A phenylalanine on the target's last helix stood at the centre of this site, flanked by a tyrosine and by the aliphatic side chains of nearby strands. The target was a putative pre-16S rRNA nuclease from the Microgenomates group, possibly a single domain of it.

Target sequence: MPVTLAFDIGLAHTGVAISYENKIAEGLTTIHTQNLDLLQQEIIDLVKRYQPDILVFGIPQKGPLPQHVGLLKNKLEATLSLPIILVNEDLSTRLATRAMIDANKGPRYRRLNNHQVAAASILQFYLDNLIE

Starting minibinder: SEEEEKKKKIKEIRIILSMLKMPRNILMGLLEFFHKKHKKLSDPKSEEAKKILDKMKALAAQIERVDKKIAKYRQELRKLQ

Folding the sequences together gives this model.
């Protein structure tokens, strides 16, 4: 059963979520850095700790971040032997993610910041579409 | 009104179609990853190669299910327009 880490990559904050056995996505942590080398190391540390089978990077559609995340992916692939999947967040995806954040402010996500909830929402929507 | 319900349904279907791009993209990325991994194997009849092919078959089946959902919603959208 796969373990998946999802990352909502932003300029200064990266929300992290995890799922075991393709089931419920849960917020895990938030990485606070603008430095791509430090972000890379934090991701490697999470991979060592949680032993995921799949990494998913949610990235914004515009600005400098998509290119920077592409470089990060290439560096991580040289070090890690697991799939790293980039997901571009278009307007409709961001609206759906926001709606899921608003709906999931109940007990499960109550103590998470918006970055962790965004990562969990991306991952949960993916998992919800695997069952059929 | 009937016209307002129709417009509301069209909007909902367009959101669903846009949202389905994400699981499809993830599944395609996974399929591509395992395809590349399979190509790098020296023995295509090894147990590792067989496990990779089984994962690829499962991923292809999931992509087909997502594509059938997309086709169904596109057909429904055409009927409303």
């Amino acid at each position: 059963m796969p373990v998946t880490l999802a990352f909502d990559i932003g300029l200064a904050h990266t929300g992290v979520a995890i799922s075991y056995e393709n089931k419920i996505a849960e917020g895990l942590t938030t990485i606070h850095t603008q430095n791509l080398d430090l972000l890379q190391q934090e991701i490697i540390d999470l991979v060592k700790r949680y032993q995921p089978d799949i990494l998913v990077f949610g990235i914004p559609q515009k600005g400098p971040l998509p290119q920077h995340v592409g470089l990060l992916k290439n560096k991580l692939e040289a070090t890690l032997s697991l799939p790293i999947i980039l997901v571009n967040e278009d307007l409709s995806t961001r609206l759906a993610t926001r709606a899921m954040i608003d709906a999931n402010k109940g007990p499960r996500y109550r103590r998470l910041n918006n970055h962790q909830v965004a990562a969990a929402s991306i991952l949960q929507f993916y998992l919800d579409n695997l069952i059929e | 009104s009937e016209e307002e319900e129709k417009k509301k349904k069209i909007k909902e279907i367009r959101i669903i179609l846009s949202m389905l791009k994400m699981p499809r993209n993830i599944l395609m990325g996974l399929l591509e990853f395992f395809h590349k991994k399979h190509k790098k194997l020296s023995d295509p009849k090894s147990e590792e190669a067989k496990k990779i092919l089984d994962k690829m078959k499962a991923l292809a089946a999931q992509i087909e299910r997502v594509d059938k959902k997309i086709a169904k919603y596109r057909q429904e959208l055409r009927k409303l327009q």

The structures were computed, and every effect on binding described here came from calculation, not experiment.

The binder's first helix laid Met19, Met22 and Pro23 against that phenylalanine, target Phe125, then ran across the strands with Ile26, Leu30 and Phe33. Its second helix met the target's C-terminal tail through Gln62, Arg65 and Lys69. Each round made replacements in the binder's parent sequence, the best design up to that point.

After M19I, M22K and K69L in round 1, the binder was predicted to bind far more loosely, and it could not be placed reliably. Met19 had covered target Ala96 and Phe125, Met22 had lain against Val87, Ile122 and Phe125, and Lys69 had hydrogen-bonded to Asn129. A charge in Met22's nonpolar pocket was a plausible cause, but the replacements were not tried separately.

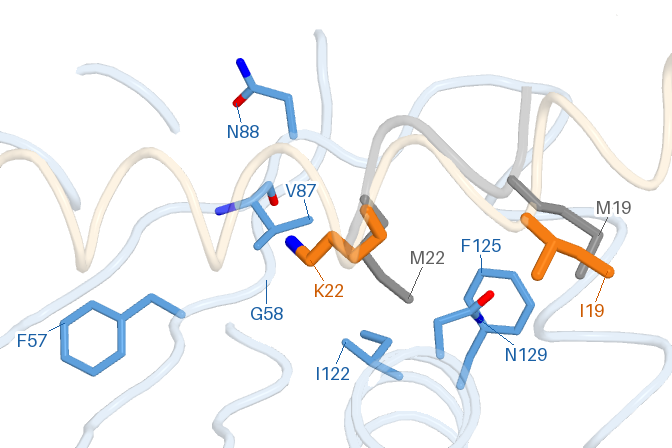
M22K and M19I laid onto the earlier pose near target Val87, Ile122 and Phe125, with old side chains gray, new ones orange and target residues blue. Throughout, dashed lines are the polar contacts of just the one model drawn; only those that persist from model to model count as bonds in the text.

In round 2, L20W was expected to come out behind the parent sequence. Leu20 had only grazed target Phe125 and Asn129, and the tryptophan variant had no trustworthy pose. This edge of the interface may have lacked room for an indole ring.

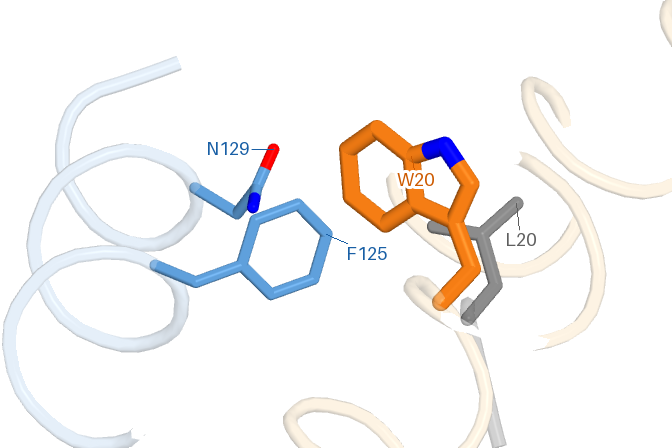
L20W beside target Phe125 and Asn129.

Round 3's L27V counted as a downgrade to predicted binding. Leu27 had rested on target Tyr126, whereas the valine variant's placement was uncertain. Valine is shorter and less comfortable in a helix, so it probably struggled to reach the ring.

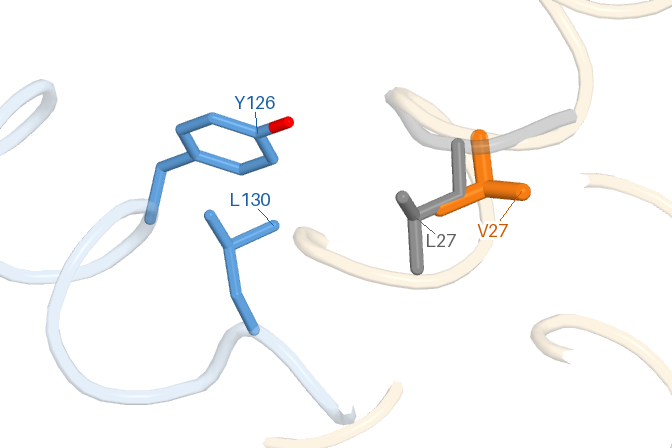
L27V near target Tyr126 and Leu130.

As I read round 4, G29K was a large loss for modelled binding. Gly29 had sat just within reach of target Ile85, and no convincing complex emerged with lysine. The absence of a side chain may have let the helix lie close to the strand.

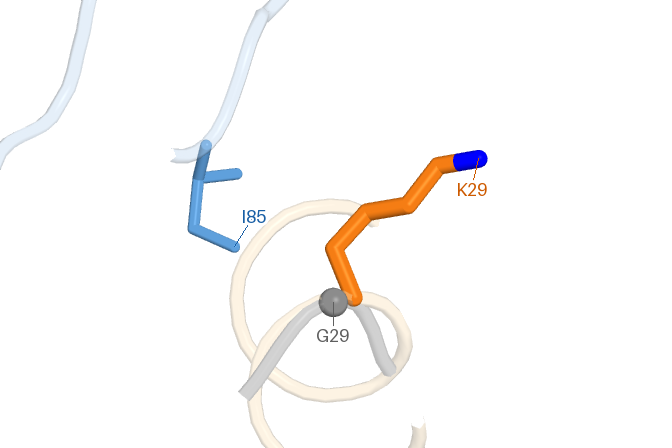
G29K next to target Ile85.

After I26K in round 5, computed binding weakened sharply and the pose became unreliable. Ile26 had nestled among target Val56, Ile85, Val87 and Tyr126. Lysine would have had to shed water in this largely hydrophobic hollow with no acid to pair with, a likely reason for the drop.

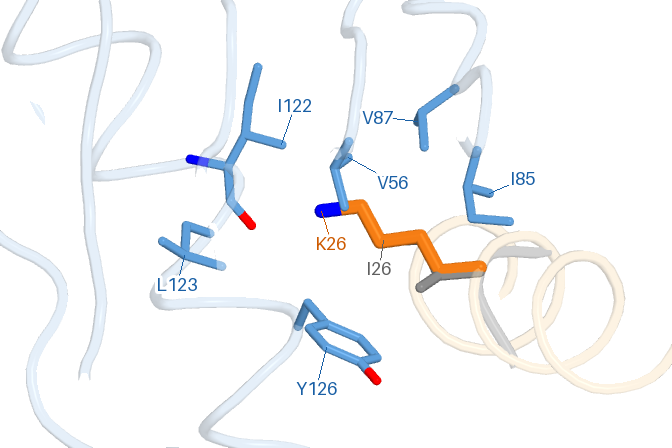
I26K laid onto the earlier pose among target Val56, Ile85, Val87 and Tyr126.

L30V, in round 6, was predicted to come out far ahead, and it entered the parent sequence. Valine touched the same target residues as leucine: Ile54, Pro83 and Ile85. Elsewhere, binder Met19 picked up target Thr93 and binder Gln62 picked up Ile131. The smaller side chain may have let this version of the binder settle more snugly along its length.

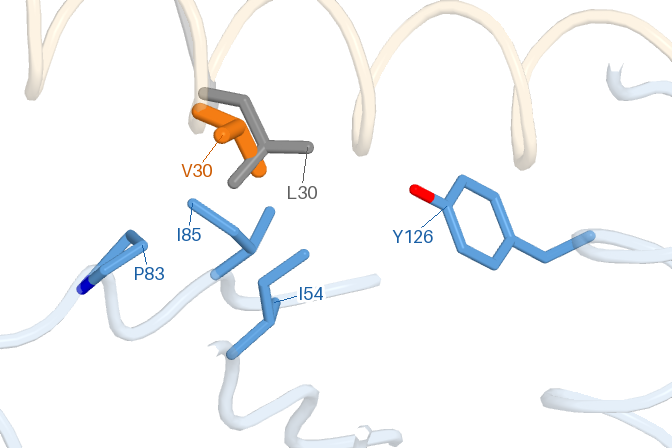
L30V against target Ile54, Pro83 and Ile85.

Round 7's L27I amounted to a downgrade in expected binding. Leu27 by then spanned target Tyr126 and Leu130, but isoleucine kept only Leu130. Binder Gln62 also lost its packing and backbone hydrogen bond with target Ile131, although Arg65 gained a bond to that backbone. As with valine, branching close to the main chain seemed ill suited to reaching the tyrosine.

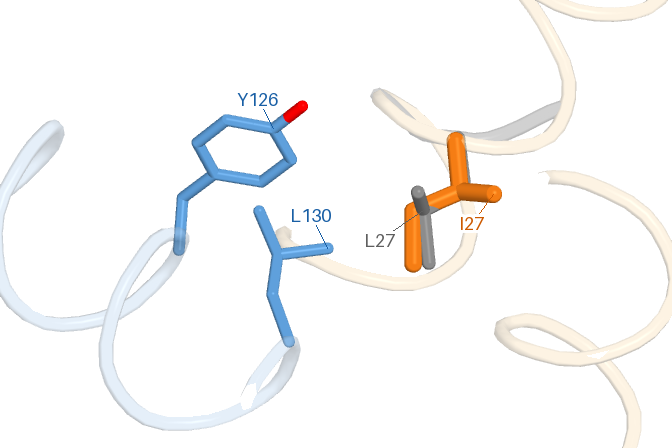
L27I near target Tyr126 and Leu130.

To my eye, K79A in round 8 was a non-event for predicted binding, and it was not kept. Neither lysine nor alanine made lasting contact with the target from this spot near the end of the second helix.

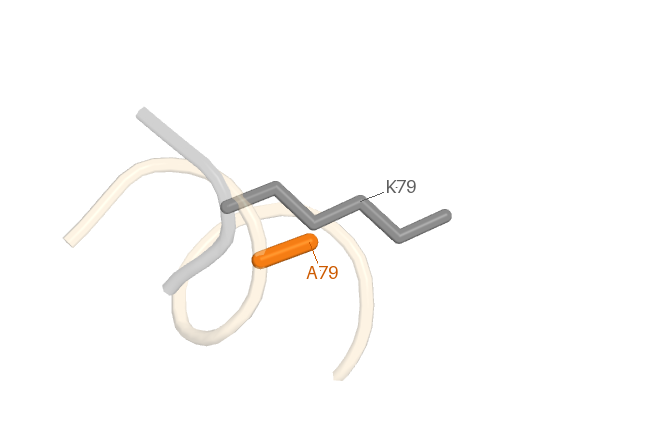
K79A, with no target residue close enough to draw.

After F33H and Q62R in round 9, the binder was modelled as binding much more loosely, with no dependable pose. Phe33 had covered target Leu82 and Pro83, while Gln62 had packed against Leu130 and Ile131 and hydrogen-bonded to the latter's backbone. Histidine offered a more polar ring and arginine a longer, charged arm. Either could have been responsible.

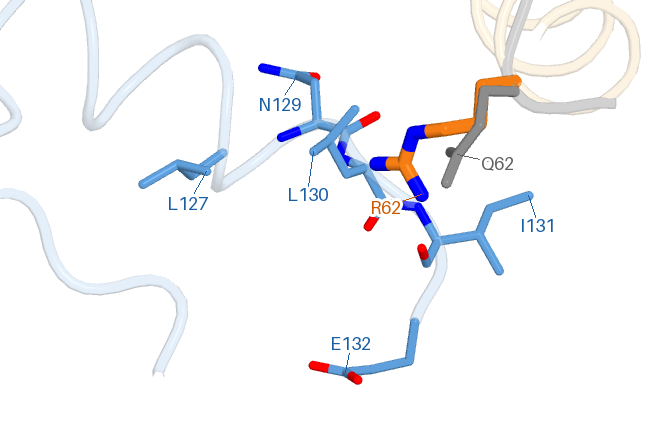
Q62R laid onto the earlier pose near target Leu130, Ile131 and Glu132.

Round 10 paired N25M with F33L, and the prediction put it far behind the parent sequence. Asn25 had merely brushed target Ile85, and Phe33 had lain on the Leu82–Pro83 loop; the variant's position could not be established. Aromatic rings stack well on proline, so leucine may have been a poor substitute, but Phe33 was never replaced alone.

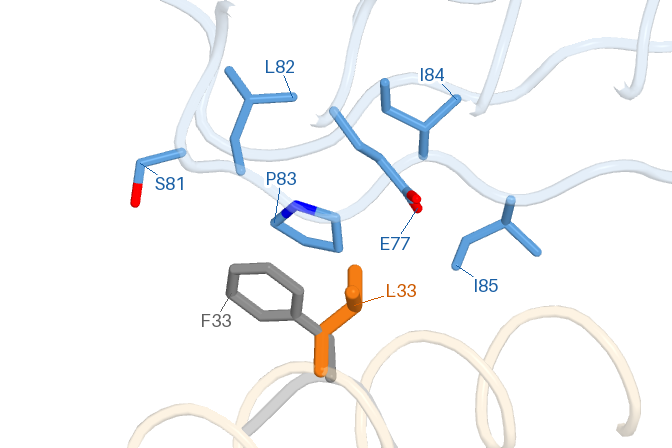
F33L laid onto the earlier pose near target Ser81, Leu82 and Pro83.

Together, A61G and V66M in round 11 made a downgrade to computed binding. Gly61 gave up alanine's faint contact with target Ile131, while Met66 packed against that residue, where valine had only skimmed Asn129. Binder Met19 gained Asn129, Met22 gained Tyr126, and Arg65 bonded to the Glu132 backbone. However, Ser18 lost its hydrogen bond to target Thr93, and Met19 left Thr93 and Ala96. The binder seemed to have shifted toward the tail at the expense of the opposite edge.

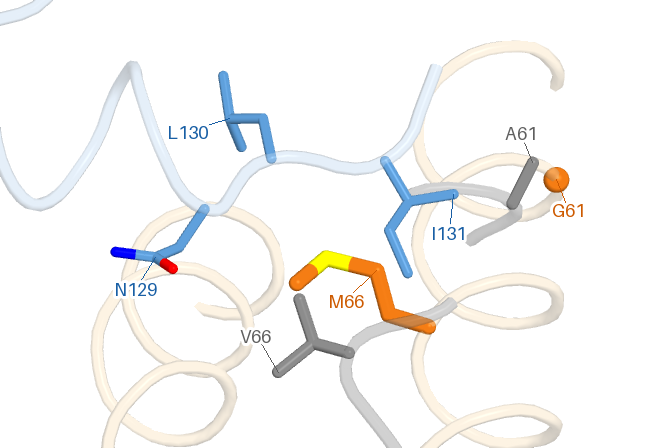
V66M and A61G near target Asn129, Leu130 and Ile131.

I took round 12's E5K, V30L and R65N as a gain for predicted binding, and all three were carried forward. Position 5 stayed clear of the target, Leu30 met Ile54, Pro83 and Ile85 as valine had, and Asn65 leaned on Ile131 as arginine had. The contacts did not explain the gain. Since valine had been favoured when tried alone, the other replacements may have outweighed its removal or changed the preference.

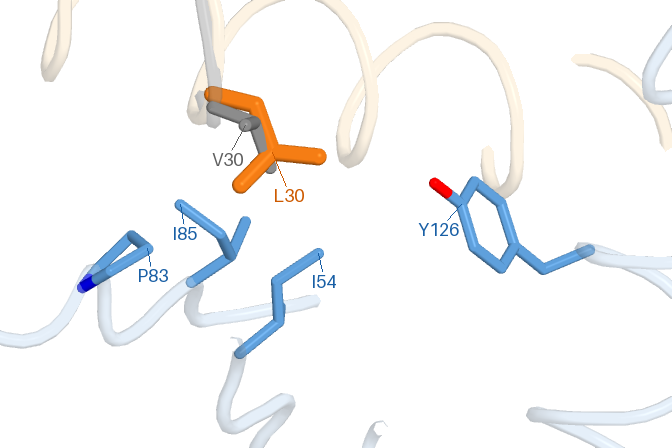
V30L against target Ile54, Pro83 and Ile85.

After K7E and N65G in round 13, the binder was expected to bind about as before, and the parent sequence stood. Position 7 lay outside the interface with either charge. Glycine retained only a trace of Asn65's contact with target Ile131, which suggested that this contact mattered little, unless the two replacements offset each other.

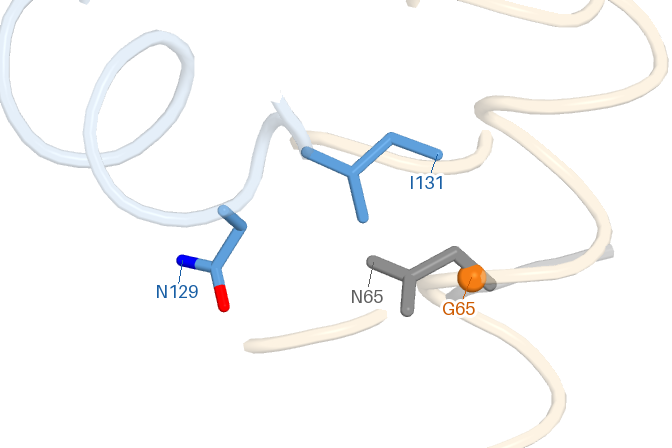
N65G near target Asn129 and Ile131.

Q62L, in round 14, was predicted to fall far behind. Leucine still touched target Leu130 but lost both the packing on Ile131 and the hydrogen bond to its backbone. Binder Asn65 moved from Ile131 to Glu132, and Lys69 took up a bond to the Ile131 backbone. Glutamine probably suited this spot because its carbon chain could pack while its amide held the exposed main chain, something leucine could not do.

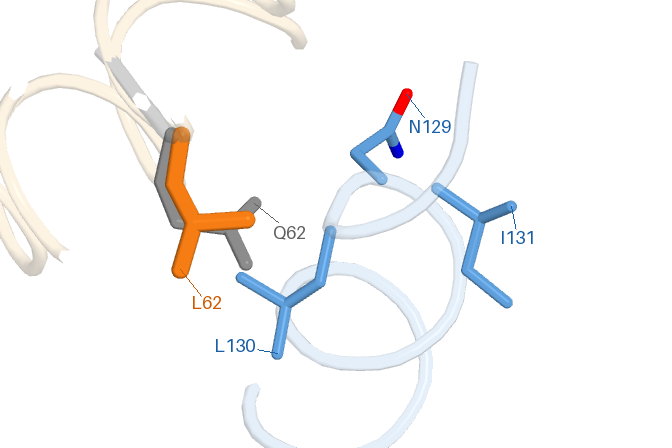
Q62L near target Asn129, Leu130 and Ile131.

Round 15's L27F registered as a downgrade to modelled binding. Phenylalanine kept both of leucine's target partners, Tyr126 and Leu130, but binder Pro23 lost Tyr126, while Ser18 gained a hydrogen bond to target Asp90. The larger ring may have nudged the helix off the tyrosine. With valine and isoleucine also behind, the position appeared to select for leucine's shape over greasiness alone.

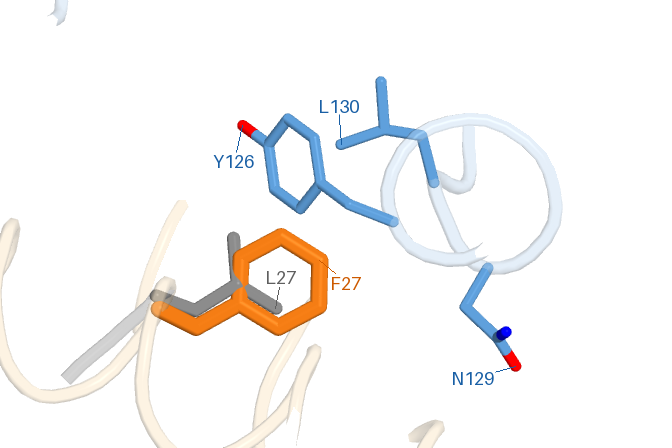
L27F near target Tyr126, Asn129 and Leu130.

As I saw it, S18K in round 16 was a gain for expected binding, and it joined the parent sequence. Ser18 had hydrogen-bonded to target Thr93; lysine instead formed a salt bridge with Asp90. Unlike the nonpolar core, this rim offered a charged partner and presumably enough water to keep lysine comfortable.

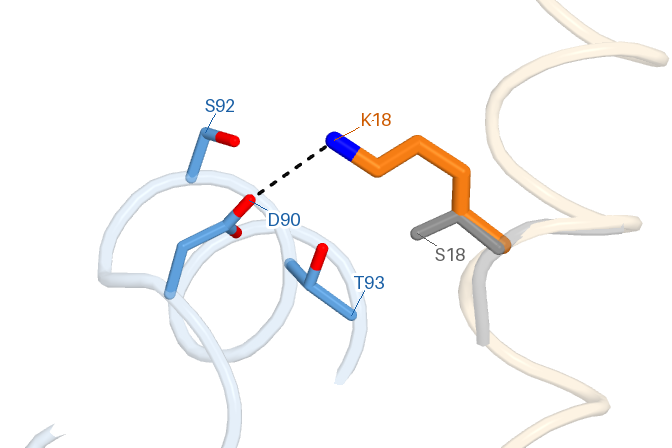
S18K near target Asp90, Ser92 and Thr93.

After I15M and L30V in round 17, the binder was predicted to bind more tightly, and both were kept. Ile15 had scarcely reached target Ala96, whereas the longer, flexible methionine lay across Ser92, Thr93 and Ala96. Val30 retained leucine's contacts with Ile54, Pro83 and Ile85. The added coverage and valine's earlier showing made both plausible contributors, but their shares could not be separated.

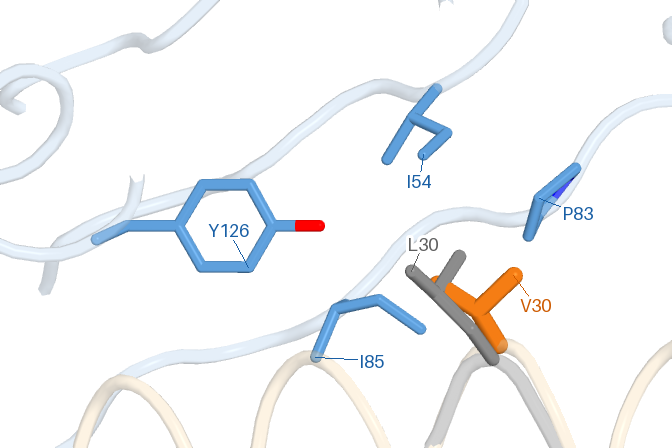
L30V beside target Ile54, Pro83, Ile85 and Tyr126.

That design was the best overall, with a confidently modelled interface and predicted binding far better than the start. It carried E5K, I15M, S18K, L30V and R65N.

Final sequence: SEEEKKKKKIKEIRMILKMLKMPRNILMGVLEFFHKKHKKLSDPKSEEAKKILDKMKALAAQIENVDKKIAKYRQELRKLQ

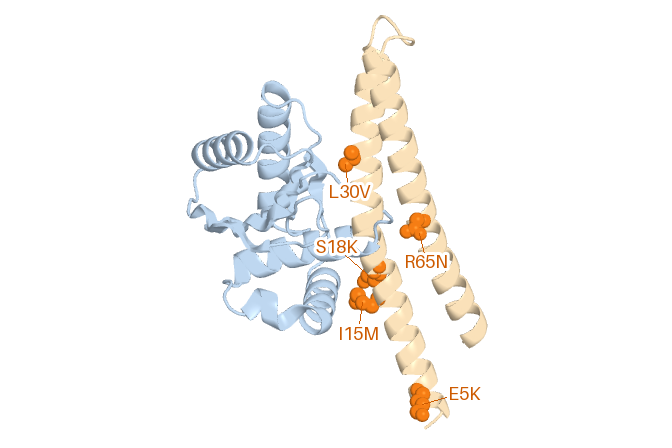
The whole final complex, with the target pale blue, the binder pale orange and side chains that differ from the start as orange spheres.

For this target, the predictions favoured a continuous hydrophobic face on the binder's first helix. Met19, Met22 and Pro23 surrounded target Phe125, Ile26 filled the hollow between the strands and Tyr126, and Leu27 bridged Tyr126 and Leu130. At one end, compact Val30 covered Ile54, Pro83 and Ile85, with leucine also workable, and aromatic Phe33 capped the loop. At the other, Met15 extended the face over Ser92, Thr93 and Ala96. The support for positions 15, 19, 22 and 33 came only from contacts and combined replacements.

Polar side chains were favoured at the edges. The clearest case was Gln62, bonded to the target's Ile131 backbone, with Lys69 nearby on Asn129. Lysine at 18 also helped predicted binding, although its salt bridge to Asp90 was not among the final model's contacts. Positions 5, 7 and 79 lay outside the interface, and 65 appeared tolerant. The predictions argued against lysine at 26 or in place of Gly29, tryptophan at 20, beta-branched or aromatic replacements for Leu27, and a purely nonpolar side chain at 62.